Side-chain swaps in a minibinder against an Ltp-like domain

The binder covers a patch of helices and loops where aromatic side chains lie beside a lysine-bearing loop and several acidic residues. This surface belongs to the putative host cell surface-exposed lipoprotein Ltp-like HTH region domain-containing protein.

Target sequence: MNKEKDSKPFYKKVWFWILVAILAIGGSNALTKQTSSKADEEKASALKTAQELVESKASFSEKTLLWYLTESASHKYSKKAAQYAVENVGDVWVNEALDIAKEERSEGKTDQEILKSLTDKDAQFTEEQALKAIEKLNE

Starting binder sequence: IDLEKLGELDEAYDYFEEEAKQGRITTQNARIAYLPFKRIMRKARKEAAAAGAGDTREEKVEGYARALSDPDFQMLLDLAGIVLEALQ

The two are predicted to dock like this:
């Protein structure tokens, strides 16, 4: 066979190295302290990260941000710290939903299409948050 | 921001968009990750085009780098990894 590997293995290996380099260089250095002090510092770090992420170009719901804080290669916070962060980042979720709603309206979507999109399994906003965002969109 | 990695993220965006159109982004984690990845890249592409980025690959990627913050770039790498893993 003239092919050494699937064309994807080289690309996948490069991506894997990129992710490993992120973990090694900067993204995983959140906590280095004593046990009880360590837990409080992990919560503070998770909150700071959540604050940065809600200000980013990404748009998260409370549930998807919790997922990201526990599952991302850069941020593997404990469930307790991630939950603390999303509970204390502030009343941001309607504004996150509004950011998405604005983009979807610019694509020609109706209020009903936006509501369905915001409350689906992928975005996971509550219906109340989605309806408030649509109300703000139409102001 | 690492311009070579950002160029790979831009290529990944096109690949993921085609996979999404074909319904092949199916795991819950990949579906959750794809949405913010898509939004960050679309905003970066729109901002670069609005700023008059050139047509070469290098010029486009430099435009994306000007549009992205360090946290944006970090999220793109994390999210792309999650989506790529699910597509394999």

The 88-residue binder engages mainly through helices 2 and 4. Both reach the target's aromatic patch (Phe60, Trp67, Tyr68) and its Lys57 loop, and helix 2 also meets target Glu103, Glu107 and Asp122. All structures and changes in binding here are computed, not measured. Each candidate makes one swap in the template, meaning the best design up to that point.

1. R39V leaves predicted binding about the same, so the template stays. In helix 2, binder Arg39 lies against target Ile100 and forms salt bridges with Glu103 and Glu104. Valine gives these up and only grazes target Lys57 and Ser59. Binder Lys46 picks up a bridge to Glu103, which may offset the loss.

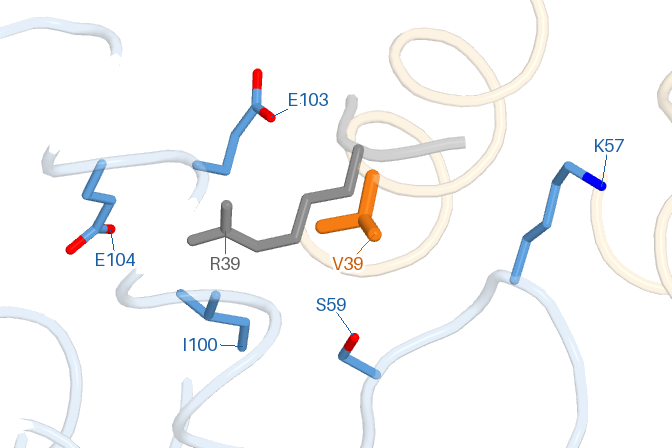
R39V, with the old side chain in gray, the new one in orange, and target Lys57, Ser59, Ile100, Glu103 and Glu104 in blue. Dashes in these pictures mark polar contacts in a single prediction; some don't hold up in repeat predictions, and the text doesn't count them.

2. R31V, set against the template, is predicted to be weaker and is dropped. Binder Arg31, in helix 2, both touches target Asp122 and pairs with its charge. Valine keeps the touch but cannot form the salt bridge, which suggests that the charge matters here.

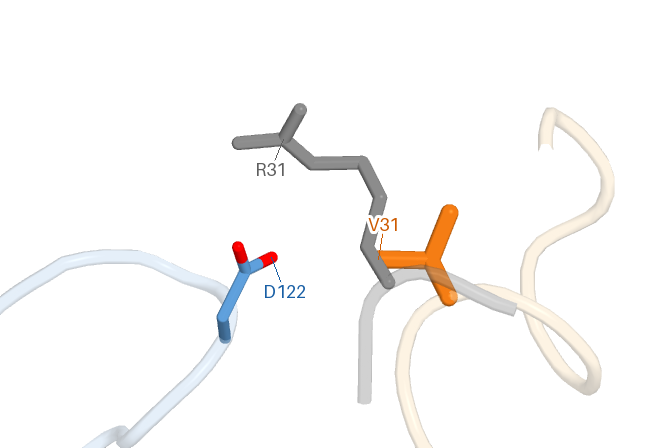
R31V beside target Asp122.

3. Relative to the template, Q88S is expected to bind about equally and is not kept. Gln88, in the binder's terminal loop, has no lasting contact with the target, and serine only brushes target Tyr11. There seems little to gain or lose.

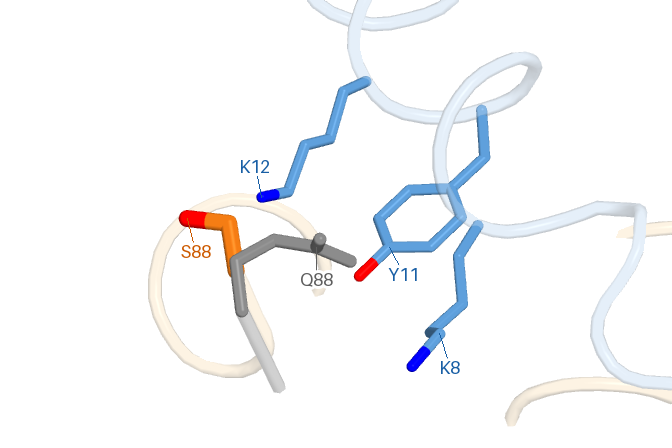
Q88S with target Lys8, Tyr11 and Lys12.

4. L9K makes a stronger binder in the prediction and becomes the template. Neither leucine nor lysine at this helix 1 position holds a contact with the target. The binder shifts, and its Leu84 leaves target Tyr11 and Trp15, but the contacts do not explain the gain.

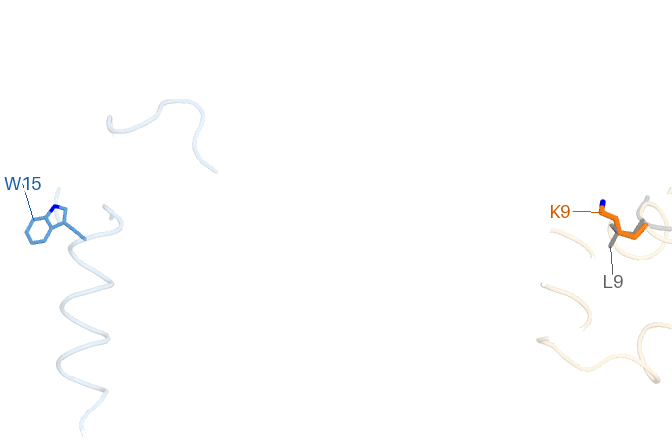
L9K with target Trp15.

5. R39Q versus the template comes out far weaker in the computation and is set aside. Glutamine removes the charge that binder Arg39 offers to target Glu103 and Glu104. The candidate cannot be placed reliably on the target, so its contacts are unknown. Lost charge alone is a poor explanation, since valine is tolerated here in the starting design.

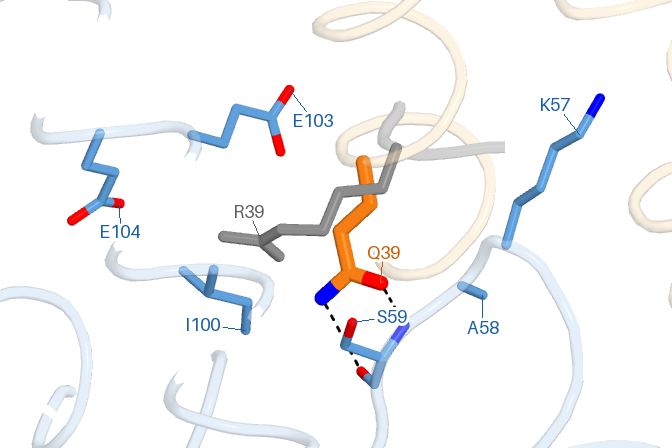
R39Q among target Lys57, Ala58, Ser59, Ile100, Glu103 and Glu104.

6. Compared with the template, P71V is predicted to bind better and is carried forward. In helix 4, binder Pro71 scarcely reaches target Glu52, whereas valine rests against it. Binder Leu35 also gains target Ala123, and binder Arg39 hydrogen-bonds to target Ser59, while binder Asp78 loses its packing against target Tyr68. The benefit may come from both the local fit and these adjustments.

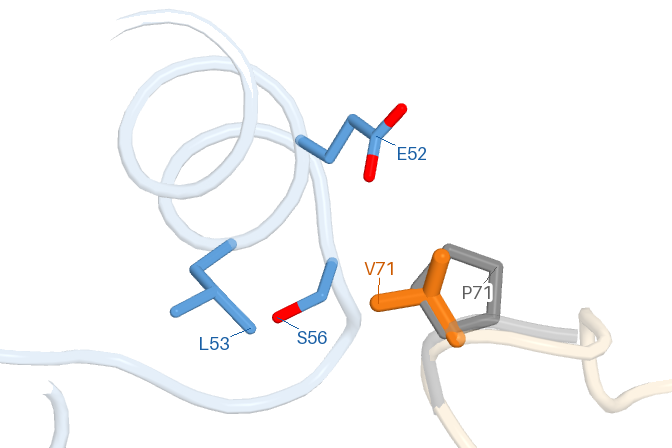
P71V near target Glu52, Leu53 and Ser56.

7. D72S leaves a far weaker predicted binder and is dropped. Binder Asp72, in helix 4, lies against target Lys57, hydrogen-bonds to its backbone and pairs with its charge. With serine, no dependable binding arrangement emerges. A shorter, neutral side chain probably cannot maintain that hold on the loop.

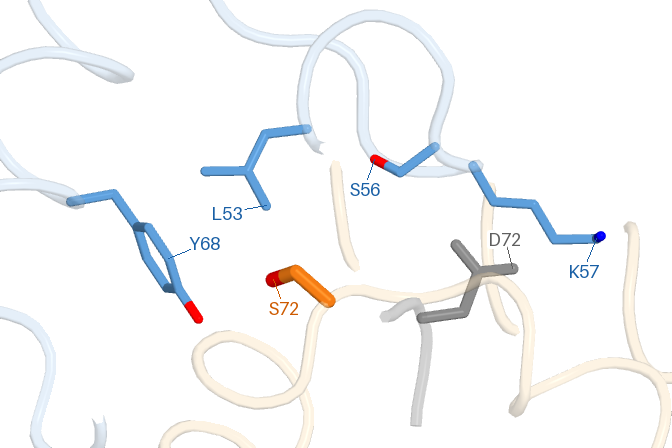
D72S laid onto the template's pose, with target Leu53, Ser56, Lys57 and Tyr68.

8. R39Q, against the template that now carries L9K+P71V, is computed to be stronger and is kept. Binder Arg39 here contacts target Ser59, Asp99, Ile100 and Glu103. Glutamine instead settles against target Ala58 and Ser59, hydrogen-bonding to the serine's backbone and side chain, a role that suits a neutral amide. This design differs from candidate 5 only by P71V, so the swap's effect depends on its background, perhaps through how the loop is seated.

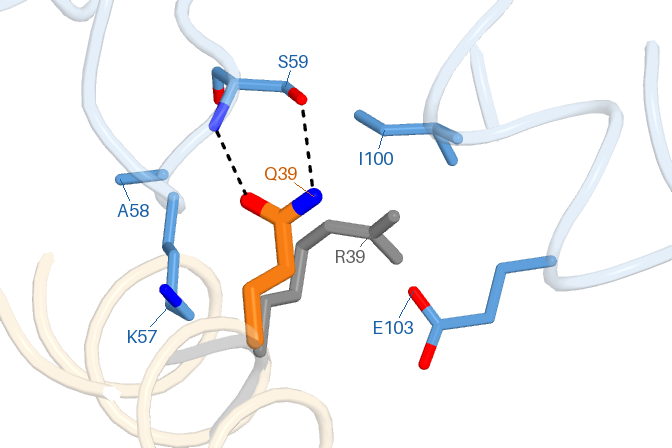
R39Q with the old binder laid onto the new pose, showing target Lys57, Ala58, Ser59, Ile100 and Glu103.

9. Relative to the template, L79W is expected to bind far worse and is discarded. Binder Leu79, in helix 4, nestles against target Trp67 and Tyr68. With tryptophan the binder moves, and the new ring finds no stable contact. It is probably too bulky for the space that leucine fills.

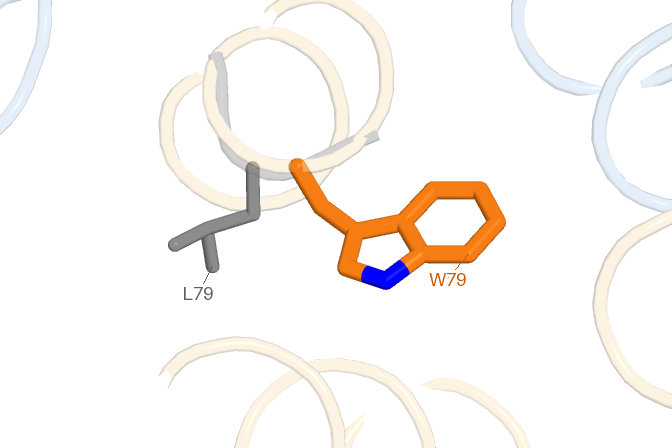
L79W, with the old binder laid onto the new pose.

10. A67I gives an equally good binder in the model, and the template stands. The backbone of binder residue 67, in helix 3, hydrogen-bonds to target Lys57 with either side chain. Isoleucine adds packing against that lysine, and binder Leu35 and Gln39 reach target Ile100. However, binder Glu47 loses its bridge to Lys57 and Gln39 its bond to the target's Ser59 backbone, so the changes may cancel.

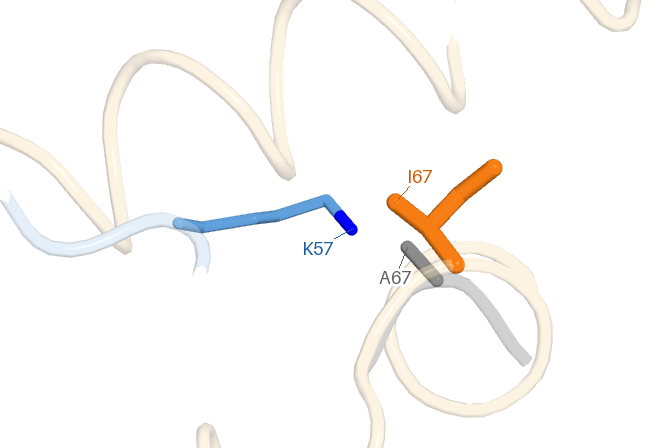
A67I beside target Lys57.

11. R66D versus the template is predicted to be equivalent and is not adopted. Neither residue at this helix 3 position engages the target steadily, which may be why reversing the charge is tolerated. Elsewhere, binder Leu68 gains contact with target Lys57, and binder Asp78 loses target Ser72.

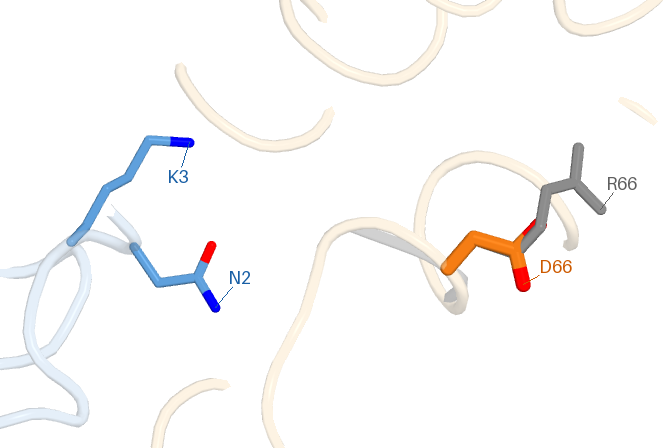
R66D with target Asn2 and Lys3.

12. Compared with the template, I40G is modelled as binding far worse and is dropped. Binder Ile40, in helix 2, sits against target Lys57 and Ala58. Glycine hardly reaches them, and the binder changes position. Lost packing is a likely cause, and glycine may also loosen the helix.

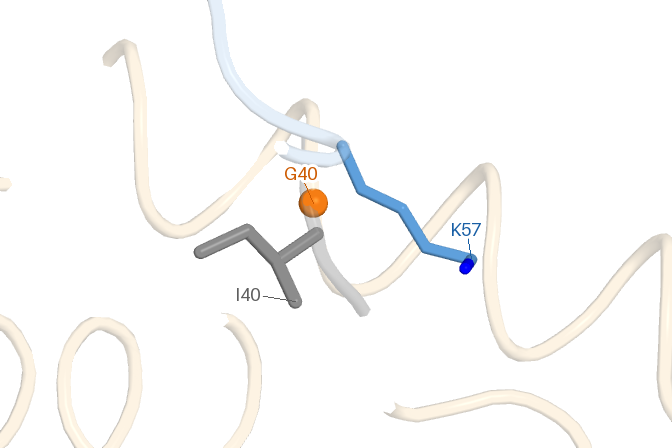
I40G near target Lys57, with the old binder laid onto the new pose.

13. I40H leaves the binder far weaker in the prediction, so isoleucine stays. Histidine still meets target Lys57 and Ala58, but binder Ala33 loses target Trp67. Taken with glycine, this suggests that the site needs isoleucine's shape and nonpolar character as well as contact.

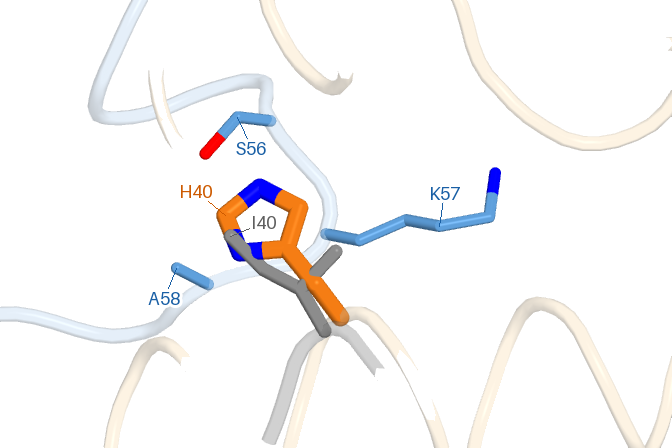
I40H beside target Ser56, Lys57 and Ala58.

14. A33I, set against the template, is computed to be far weaker and is rejected. Binder Ala33, in helix 2, puts its methyl group against target Trp67. The isoleucine candidate has no trustworthy placement, plausibly because a branched side chain cannot fit so close to the ring.

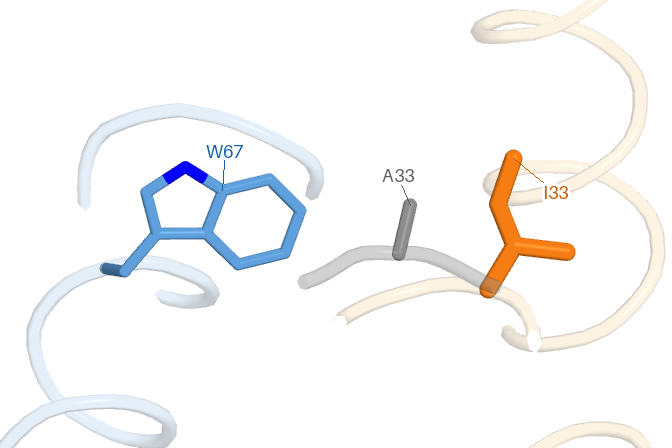
A33I laid onto the template's pose, beside target Trp67.

15. Relative to the template, A33K is predicted to bind far worse, and alanine stays. Lysine still touches target Trp67, but binder Asn29 loses its hydrogen bond and packing with that ring, and binder Gln39 loses a bond to target Ser59. Both larger residues tried at position 33 point to a lack of room.

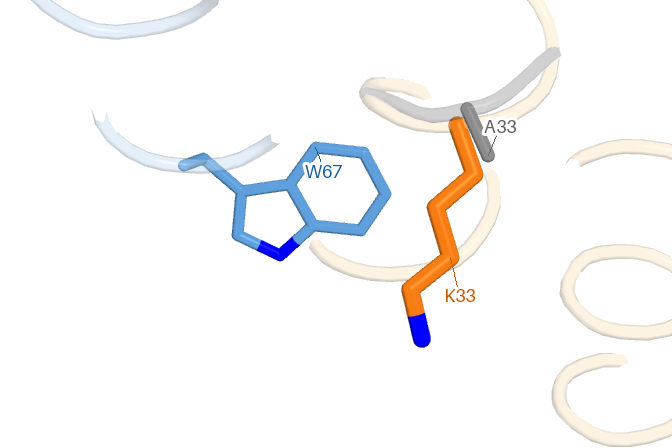
A33K beside target Trp67.

16. P36L yields a stronger predicted binder and becomes the template. In helix 2, binder Pro36 contacts target Phe60, while leucine spans Phe60 and Trp67. Binder Lys43 gains a hydrogen bond to target Ser59 as binder Gln39 loses one. Fuller coverage of the aromatic patch probably helps, and replacing proline may also steady the helix.

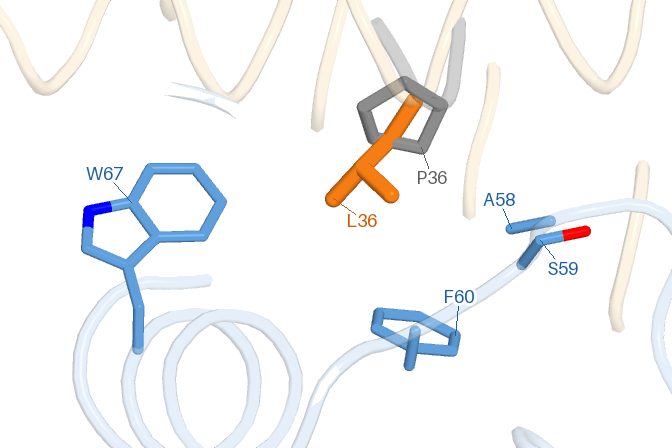
P36L with target Ala58, Ser59, Phe60 and Trp67.

17. I32V versus the template is equivalent in the prediction, so isoleucine remains. Binder Ile32, in helix 2, lies against target Thr64 and Trp67. Valine keeps both and also touches target Asp122, so the smaller branched side chain appears sufficient.

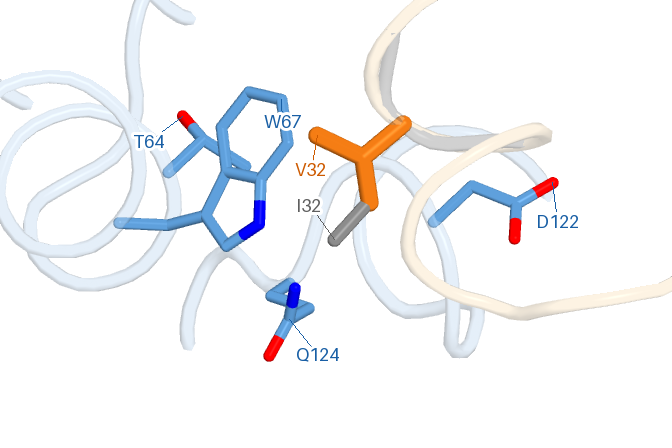
I32V with the old binder laid onto the new pose, showing target Thr64, Trp67, Asp122 and Gln124.

The best design overall is candidate 16, carrying L9K+P36L+R39Q+P71V. It is predicted to bind far better than the start, and its interface is modelled with confidence.

Final binder sequence: IDLEKLGEKDEAYDYFEEEAKQGRITTQNARIAYLLFKQIMRKARKEAAAAGAGDTREEKVEGYARALSDVDFQMLLDLAGIVLEALQ

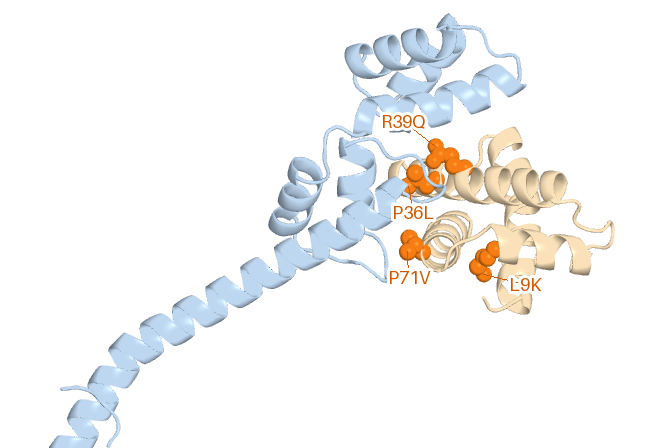
The final complex, with the target pale blue, the binder pale orange and the side chains that differ from the start as orange spheres.

Over the target's aromatic patch, the predictions favor closely fitted aliphatic side chains on the binder: leucine at 36 and 79, alanine at 33, and isoleucine or valine at 32. At the target's Lys57 loop they favor binder Asp72 for charge and hydrogen bonding and Ile40 for packing. They also prefer binder Arg31 opposite target Asp122, Val71 against target Glu52 and, once that valine is present, Gln39 against target Ser59. Binder Lys9 is favored for no visible reason, while the swaps at 66, 67 and 88 make little difference. The changes they disfavor are added bulk at 33 or 79, glycine or histidine at 40, and loss of the charged side chain at 31 or 72.